Substitutions in a minibinder against a CdiI immunity protein domain

A tyrosine set just after a run of aspartates was the most distinctive residue of this site on the target, a CdiI immunity protein domain-containing protein. Beside that acidic loop lay a helical surface bearing a phenylalanine, a tryptophan and two cysteines. All structures and outcomes described here were computed, and none came from an assay.

Target sequence: MKNELKNKILQNRDDSIEDTFCYSLFEKGFFYSNLIELMLENVEKYIYLAKNDIDIKDFLIWICQCVDQCFISHHDIDDYYIIKNYSSEIESKWINDWKKKLQSLI

Starting binder, 73 residues: PTLDDFFAVMANNFPEKRSALRKLKKDPSWAALVQGAYELWARGDEAAGIRAMRRVISYFQREVYAREERELQ

Here is the predicted structure of the unmutated complex.
Amino acid sequence: MKNELKNKILQNRDDSIEDTFCYSLFEKGFFYSNLIELMLENVEKYIYLAKNDIDIKDFLIWICQCVDQCFISHHDIDDYYIIKNYSSEIESKWINDWKKKLQSLI
Amino acid sequence: PTLDDFFAVMANNFPEKRSALRKLKKDPSWAALVQGAYELWARGDEAAGIRAMRRVISYFQREVYAREERELQ
């Protein structure tokens, strides 16, 4: 259902829901590729059904900014935050693939 | 803008700091430093306020989380 898909995507903004891409990255410091790919798939399906949903557009702007900030914080020697499974391949795929796909849907 | 508004801006822009922000909001030992960052932000020097708050968060995490790790050992 369309509403169920939207709710699944927006669970990423709820810091009490522990099985989301955002929770793993923000709270635990793990970037799980399978979770961002699932989230992207859900966003693509939802936008096909509801092209101009402002809540999803705001989410896409927000998540792109927030994941960029996580990498910035990871590289900052004075910042406690680290991405525990960091690799340059993960960051490169974020910049060149996942972020570009998310941005194209804004 | 309120102190709560400032915490919301920080959590929205720096989601990886949300746990630390929740703890900072409740910790009177850090309230003066938090207030100083908030006052910069609220009077219009928003970038300076955000930079100051990021430094407060960093010191808080290093002091509090390092202590908690030692106690678990």
């Amino acid at each position: 259902m369309k509403n169920e898909l939207k709710n699944k995507i927006l669970q990423n903004r709820d810091d009490s829901i522990e099985d989301t891409f955002c929770y793993s990255l923000f709270e635990k410091g793990f970037f799980y590729s399978n979770l961002i790919e699932l989230m992207l798939e859900n966003v693509e399906k939802y936008i096909y059904l509801a092209k101009n949903d402002i809540d999803i557009k705001d989410f896409l702007i927000w998540i792109c900014q927030c994941v960029d900030q996580c990498f910035i914080s990871h590289h900052d020697i004075d910042d406690y935050y680290i991405i525990k499974n960091y690799s340059s391949e993960i960051e490169s795929k974020w910049i060149n693939d996942w972020k570009k796909k998310l941005q194209s849907l804004i | 803008p309120t102190l709560d508004d400032f915490f919301a801006v920080m959590a929205n822009n720096f989601p990886e700091k949300r746990s630390a922000l929740r703890k900072l909001k409740k910790d009177p030992s850090w309230a003066a430093l938090v207030q100083g960052a908030y006052e910069l932000w609220a009077r219009g020097d928003e970038a300076a306020g955000i930079r100051a708050m990021r430094r407060v968060i960093s010191y808080f995490q290093r002091e509090v989380y390092a202590r908690e790790e030692r106690e678990l050992q």

Each design was made from, and compared with, the best one so far, called the parent.

Design 1. N12W and P15K replaced a helix 1 asparagine that hydrogen-bonded to target R13 and W62, and a proline in the following loop that rested against target F26 and C66. The pair came out behind in the prediction and was dropped. No reliable bound structure emerged; either larger side chain may have crowded the helical surface.

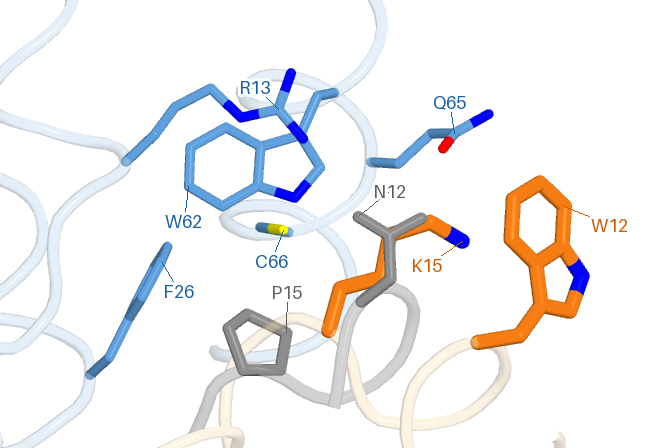
N12W and P15K near target R13, F26, W62 and C66, with old side chains in gray, new ones in orange and target residues in blue. Only one of the repeated predictions is pictured each time, with dashes for its possible hydrogen bonds; the text goes by what most predictions agree on, which may be fewer bonds.

Design 2. Q61K and E69W both lay in helix 4, where the glutamine leaned on target Y80 and the glutamate had no lasting contact. Together they were computed to be unfavorable, so the parent stayed. The model could not place this binder with confidence. Disturbed packing at the tyrosine was one possible cause, though the tryptophan could also have been responsible.

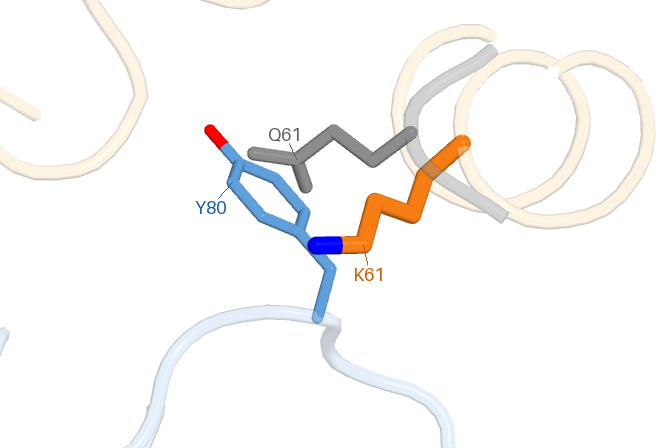
Q61K beside target Y80.

Design 3. P15Y alone changed the loop proline that sat against target F26 and C66. It fell behind in the prediction and was set aside. Its binding geometry was uncertain, but tyrosine is much larger than proline and lacks its restraint on the backbone, so size or loop shape plausibly mattered.

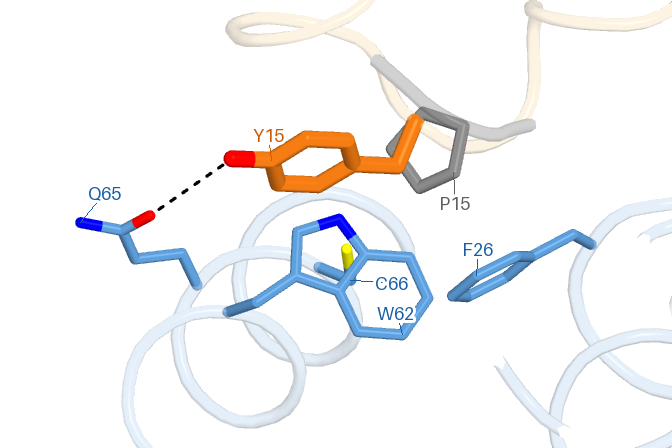
P15Y among target F26, W62, Q65 and C66.

Design 4. K17M put methionine in place of the loop lysine that formed a salt bridge with target D79. The substitution was computed to be strongly unfavorable and was discarded. No dependable pose was found, and the likely cost was leaving the aspartate without a side chain able to donate a hydrogen bond.

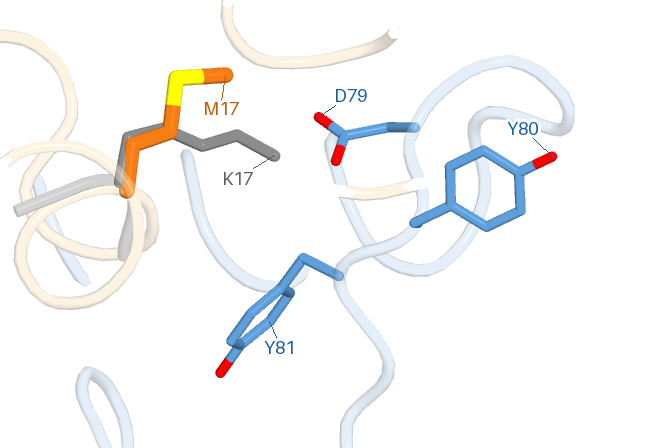
K17M near target D79, Y80 and Y81.

Design 5. P15V replaced the proline lying on target F26 and C66, while E69L changed a helix 4 residue with no steady partner. The prediction put this design behind the parent, which was retained. The complex was poorly defined and the two effects could not be separated, although every design lacking the proline had lost ground.

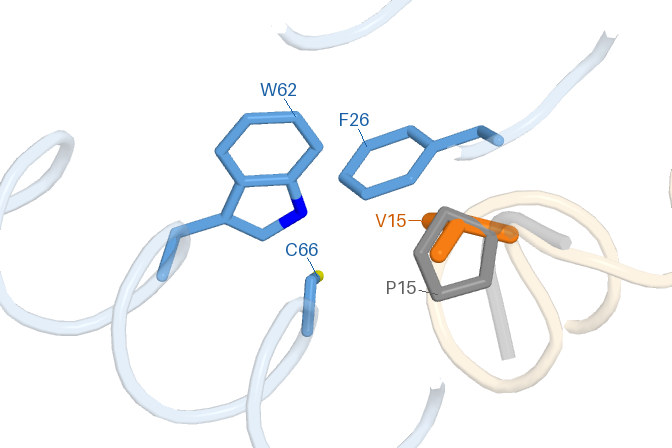
P15V with target F26, W62 and C66.

Design 6. In helix 4, R54E reversed a charge that paired with target D76 and D79, and R62G removed a side chain resting on target Y80. The design came out about level in the prediction and was not adopted. Binder E54 held no steady contact, and G62 only grazed the tyrosine. Neither arginine appeared essential in this parent, however useful its contacts looked.

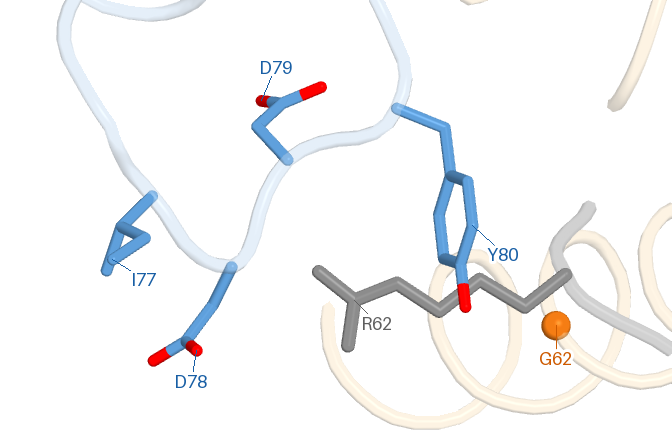
R62G beside target I77, D78, D79 and Y80.

Design 7. S19A altered a helix 2 serine that brushed target E27, and Q61M altered the glutamine against target Y80. This combination came out far behind in the prediction and was dropped. Without a trustworthy pose, contacts could not explain it. Both designs replacing binder Q61 had fared poorly, hinting that the glutamine mattered, but neither changed it alone.

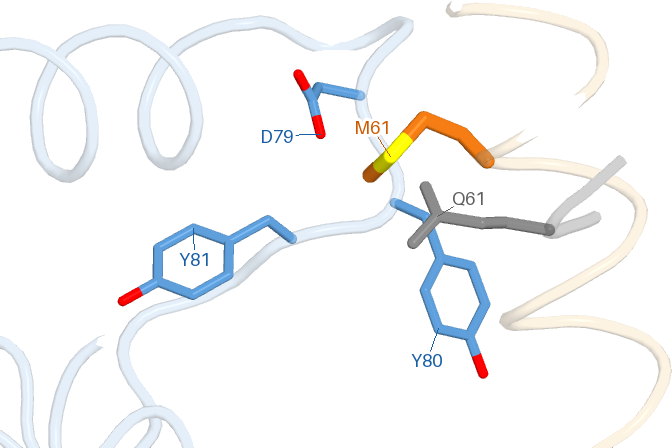
Q61M, laid onto the parent's pose, near target D79, Y80 and Y81.

Design 8. K17H exchanged the loop lysine, salt-bridged to target D79, for histidine. It was computed to be favorable, and this design became the parent. Binder H17 hydrogen-bonded to the same aspartate. Nearby, binder E16 gained a hydrogen bond to target Q69 and binder R18 settled against target E27, while binder N12 lost its bond to target R13. Set beside the methionine result, this suggested that the position needed a polar partner for the aspartate more than a full positive charge.

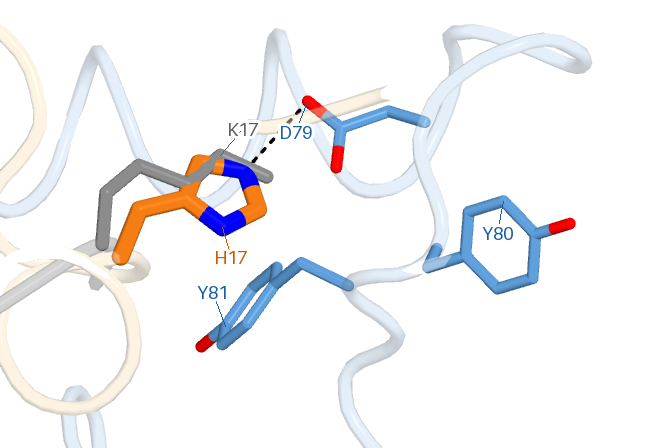
K17H with target D79, Y80 and Y81.

Design 9. R62F placed phenylalanine in helix 4, where the arginine now only skimmed target Y80. The computed effect was strongly unfavorable, and the parent stood. The binder had no convincing placement. Since glycine had been tolerated here in design 6, the trouble probably came from adding a rigid hydrophobic ring rather than from losing arginine.

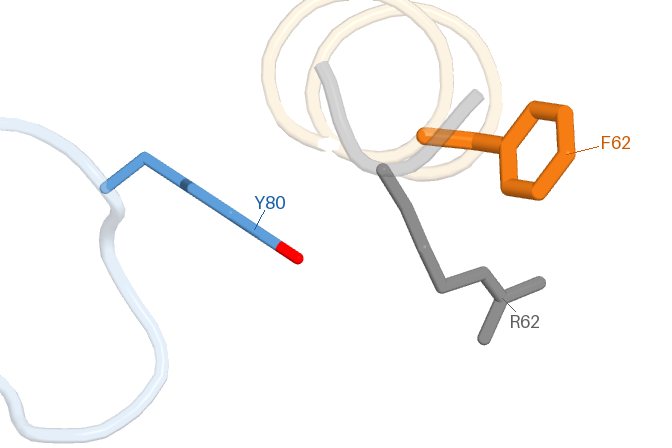
R62F, laid onto the parent's pose, beside target Y80.

Design 10. E16H and S58K were made together. The loop glutamate had hydrogen-bonded to target Q69 and S73 and touched target Y81, but sat near the like charge of target D79; the helix 4 serine had hardly reached target Y80. The design came out ahead in the prediction, and both substitutions were carried forward. Binder H16 nestled among target F26, Q69, C70 and Y81 and kept the bond to S73, while binder K58 paired with target D76 and lay against D78 and D79. Binder N12 and P15 gained contacts as binder R18 and R22 lost some. Fuller packing and relief of charge repulsion were plausible reasons, though neither substitution could be credited alone.

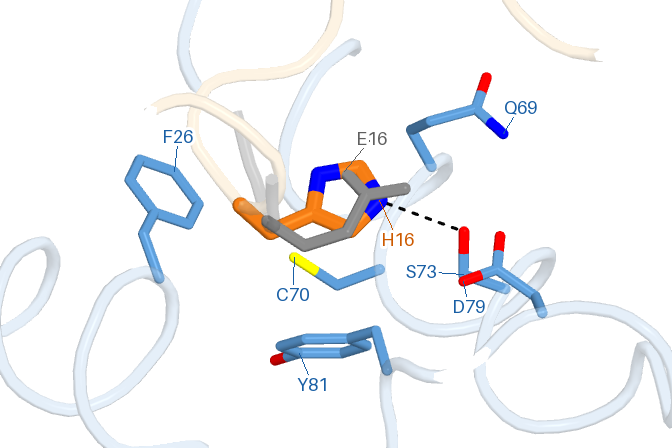
E16H among target F26, Q69, C70, S73, D79 and Y81.

Design 11. Y65D replaced a helix 4 tyrosine that lay against target Y80. The prediction was essentially unchanged, and the substitution was not kept. The aspartate found no steady partner and binder R54 and R62 each lost a salt bridge, but binder H17 now touched and hydrogen-bonded to target Y80, which may have compensated.

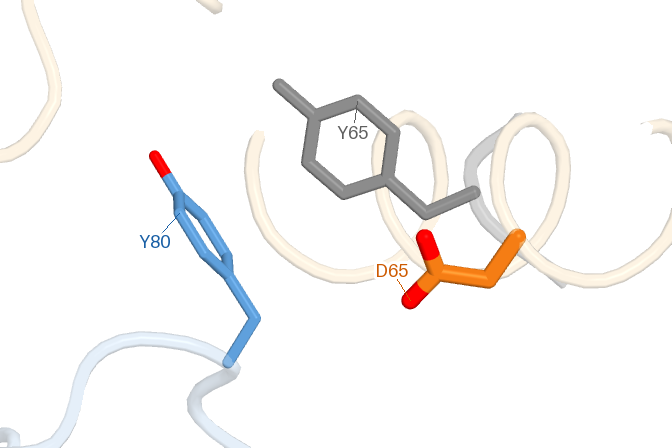
Y65D beside target Y80.

Design 12. R62K changed the arginine that, in this parent, formed a salt bridge with target D78. It was computed to be about neutral, so the arginine stayed. The lysine made no persistent contact, implying that this bridge contributed little.

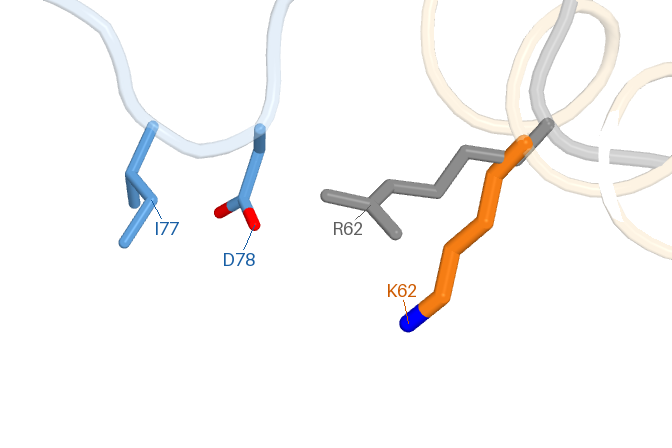
R62K near target I77 and D78.

Design 13. H16S shrank the residue lodged among target F26, Q69, C70 and Y81, and K58D reversed the charge paired with target D76. The design finished far behind in the prediction and was discarded. No reliable complex was obtained. An emptied pocket and a carboxylate facing the acidic loop were both reasonable suspects.

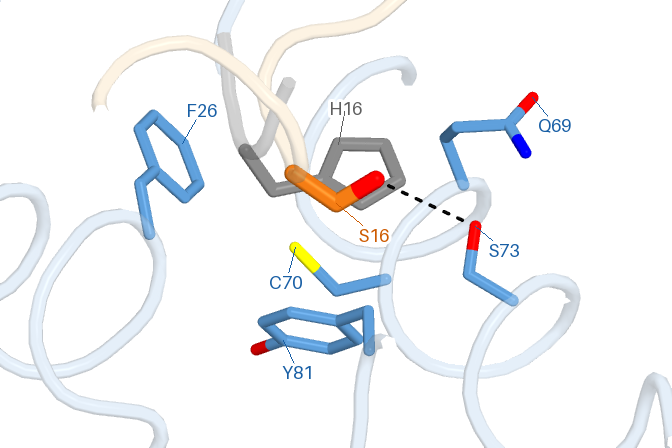
H16S with target F26, Q69, C70, S73 and Y81.

Design 14. H17R replaced the histidine bonded to target D79, and K58P replaced the lysine bridging to target D76. Computed to be strongly unfavorable, the pair was not carried forward. The pose was uncertain. Proline lacks the backbone hydrogen-bond donor that a helix needs and may have distorted helix 4, although the long arginine might also have fitted poorly.

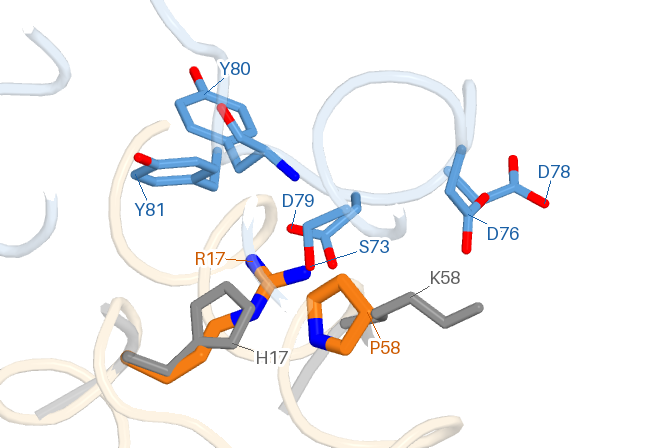
H17R and K58P, laid onto the parent's pose, near target D76, D78, D79 and Y80.

Design 15. N12I put isoleucine where the helix 1 asparagine hydrogen-bonded to target R13 and W62. It came out far behind in the prediction, and the asparagine was retained. Only the backbone bond to target W62 survived at this position. Binder F14 also lost contact with target Q69, and binder R54 its bond to target S73. The amide's hydrogen bonds, which a hydrocarbon side chain cannot make, probably helped seat the adjoining loop.

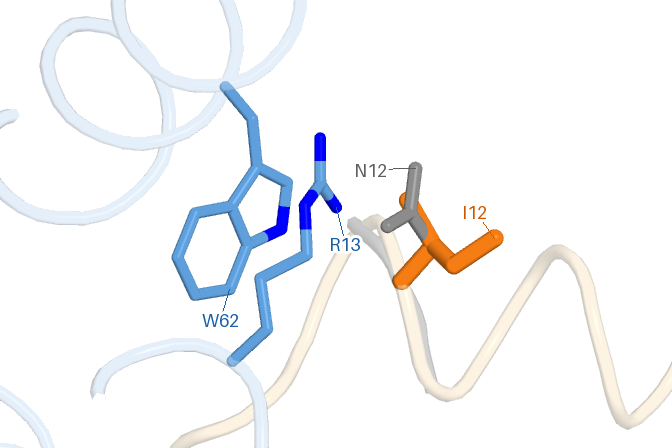
N12I beside target R13 and W62.

Design 16. H16M changed the histidine that lay among target F26, Q69, C70 and Y81 and bonded to target S73. The substitution was computed to be favorable and entered the parent. Methionine kept the same packing partners without that hydrogen bond. A flexible nonpolar chain apparently suited this largely hydrophobic pocket better than a polar ring.

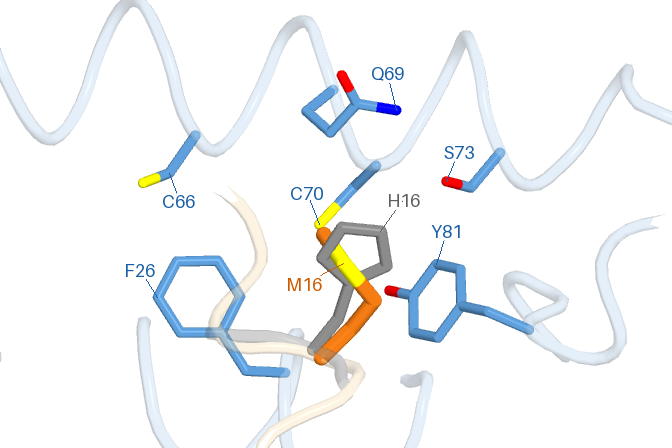
H16M among target F26, Q69, C70, S73 and Y81.

Design 17. N12D gave a negative charge to the partner of target R13 and W62, and R18W replaced a helix 2 arginine salt-bridged to target D15 and E27. The prediction placed the design far behind, and it was dropped. Binder D12 kept the bonds to target W62 and formed a salt bridge with target R13. Binder W18 lay against target D15, F26 and E27 with no charge pairing, and binder R54 and K58 lost contacts. Removing the arginine from an acidic patch seemed the likelier cause, but it was not tested alone.

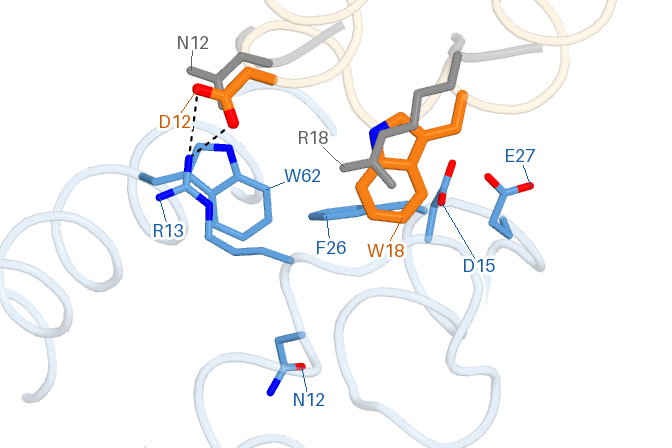
Binder N12D and R18W near target R13, D15, F26, E27 and W62.

Design 18. In helix 4, K58S restored serine where lysine had paired with target D76, and Y65D removed the tyrosine resting on target Y80. This design came out ahead in the prediction and became the parent. Binder S58 hydrogen-bonded to the backbone of target D78 and Y80 and fitted against D79 and Y80, while binder D65 had no stable contact. Binder R55 gained a salt bridge to target D78 and binder R18 a bond to the backbone of target R13, though binder R54 lost its bond to target S73. Because Y65D had been neutral in an earlier parent, the serine was the more probable source of the gain, perhaps by letting the helix sit closer to the loop.

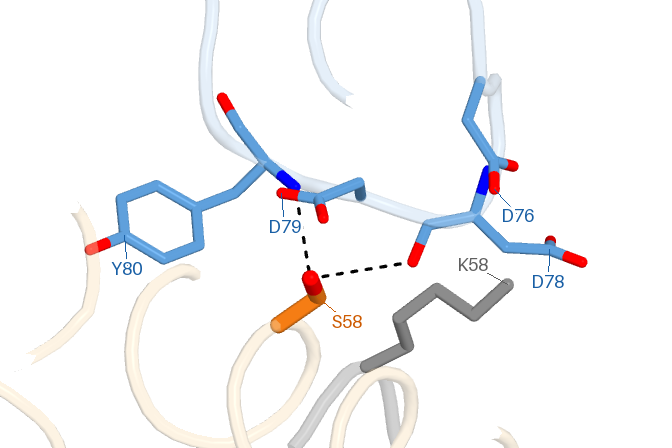
K58S with target D76, D78, D79 and Y80.

Design 19. M16W enlarged the residue in the pocket of target F26, Q69, C70 and Y81, and S58N enlarged the serine bonded to the acidic loop's backbone. The pair was computed to be strongly unfavorable, leaving the parent in place. Both new residues kept most of the old partners, but binder P15 lost contact with target W62, and binder H17 and R18 lost hydrogen bonds to target D79 and R13, respectively. Extra bulk at either position may have pushed its neighbors away from the target.

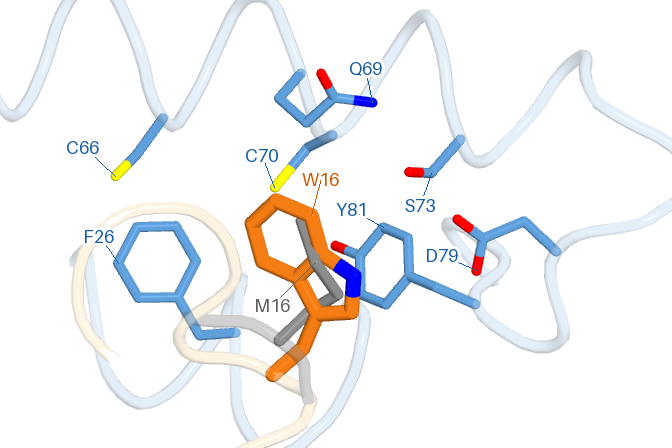
M16W among target F26, C66, Q69, C70 and Y81.

Design 18 was the best overall and came out far ahead of the start in the prediction. Its net substitutions were E16M, K17H and Y65D.

Final binder: PTLDDFFAVMANNFPMHRSALRKLKKDPSWAALVQGAYELWARGDEAAGIRAMRRVISYFQREVDAREERELQ

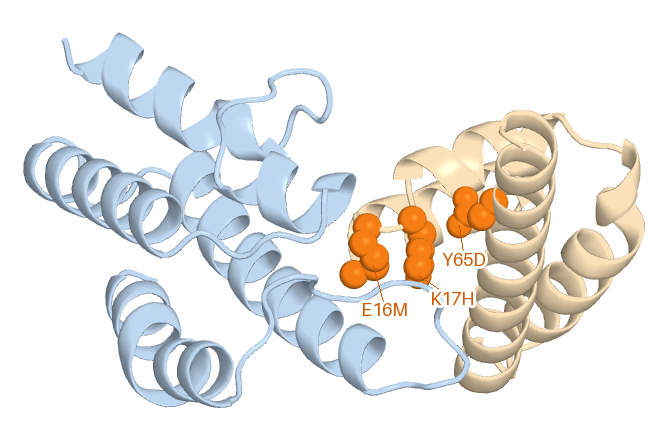
The whole final complex, with the target in pale blue, the binder in pale orange and side chains that differ from the start as orange spheres.

The predictions favored an interface built around binder positions 12 to 18. They preferred asparagine at 12 to hydrogen-bond with target R13 and W62, proline at 15 against target F26, W62 and C66, and flexible, nonpolar methionine at 16 in the pocket of target F26, Q69, C70 and Y81. Histidine at 17 supplied a polar partner for target D79 and Y80. On less direct evidence, they favored arginine at 18 facing target D15 and E27, a small hydrogen-bonding serine at 58 against the acidic loop's backbone, and glutamine at 61 on target Y80.

Binder positions 54, 62 and 65 were more forgiving, and some of their contacts could be lost at little predicted cost. The changes to avoid, by these predictions, were hydrophobic replacements at 12 or 17 and aromatic rings at 15 or 62. Designs with serine or tryptophan at 16, or aspartate, proline or asparagine at 58, also fell far behind, though each carried a second substitution that may have shared the blame.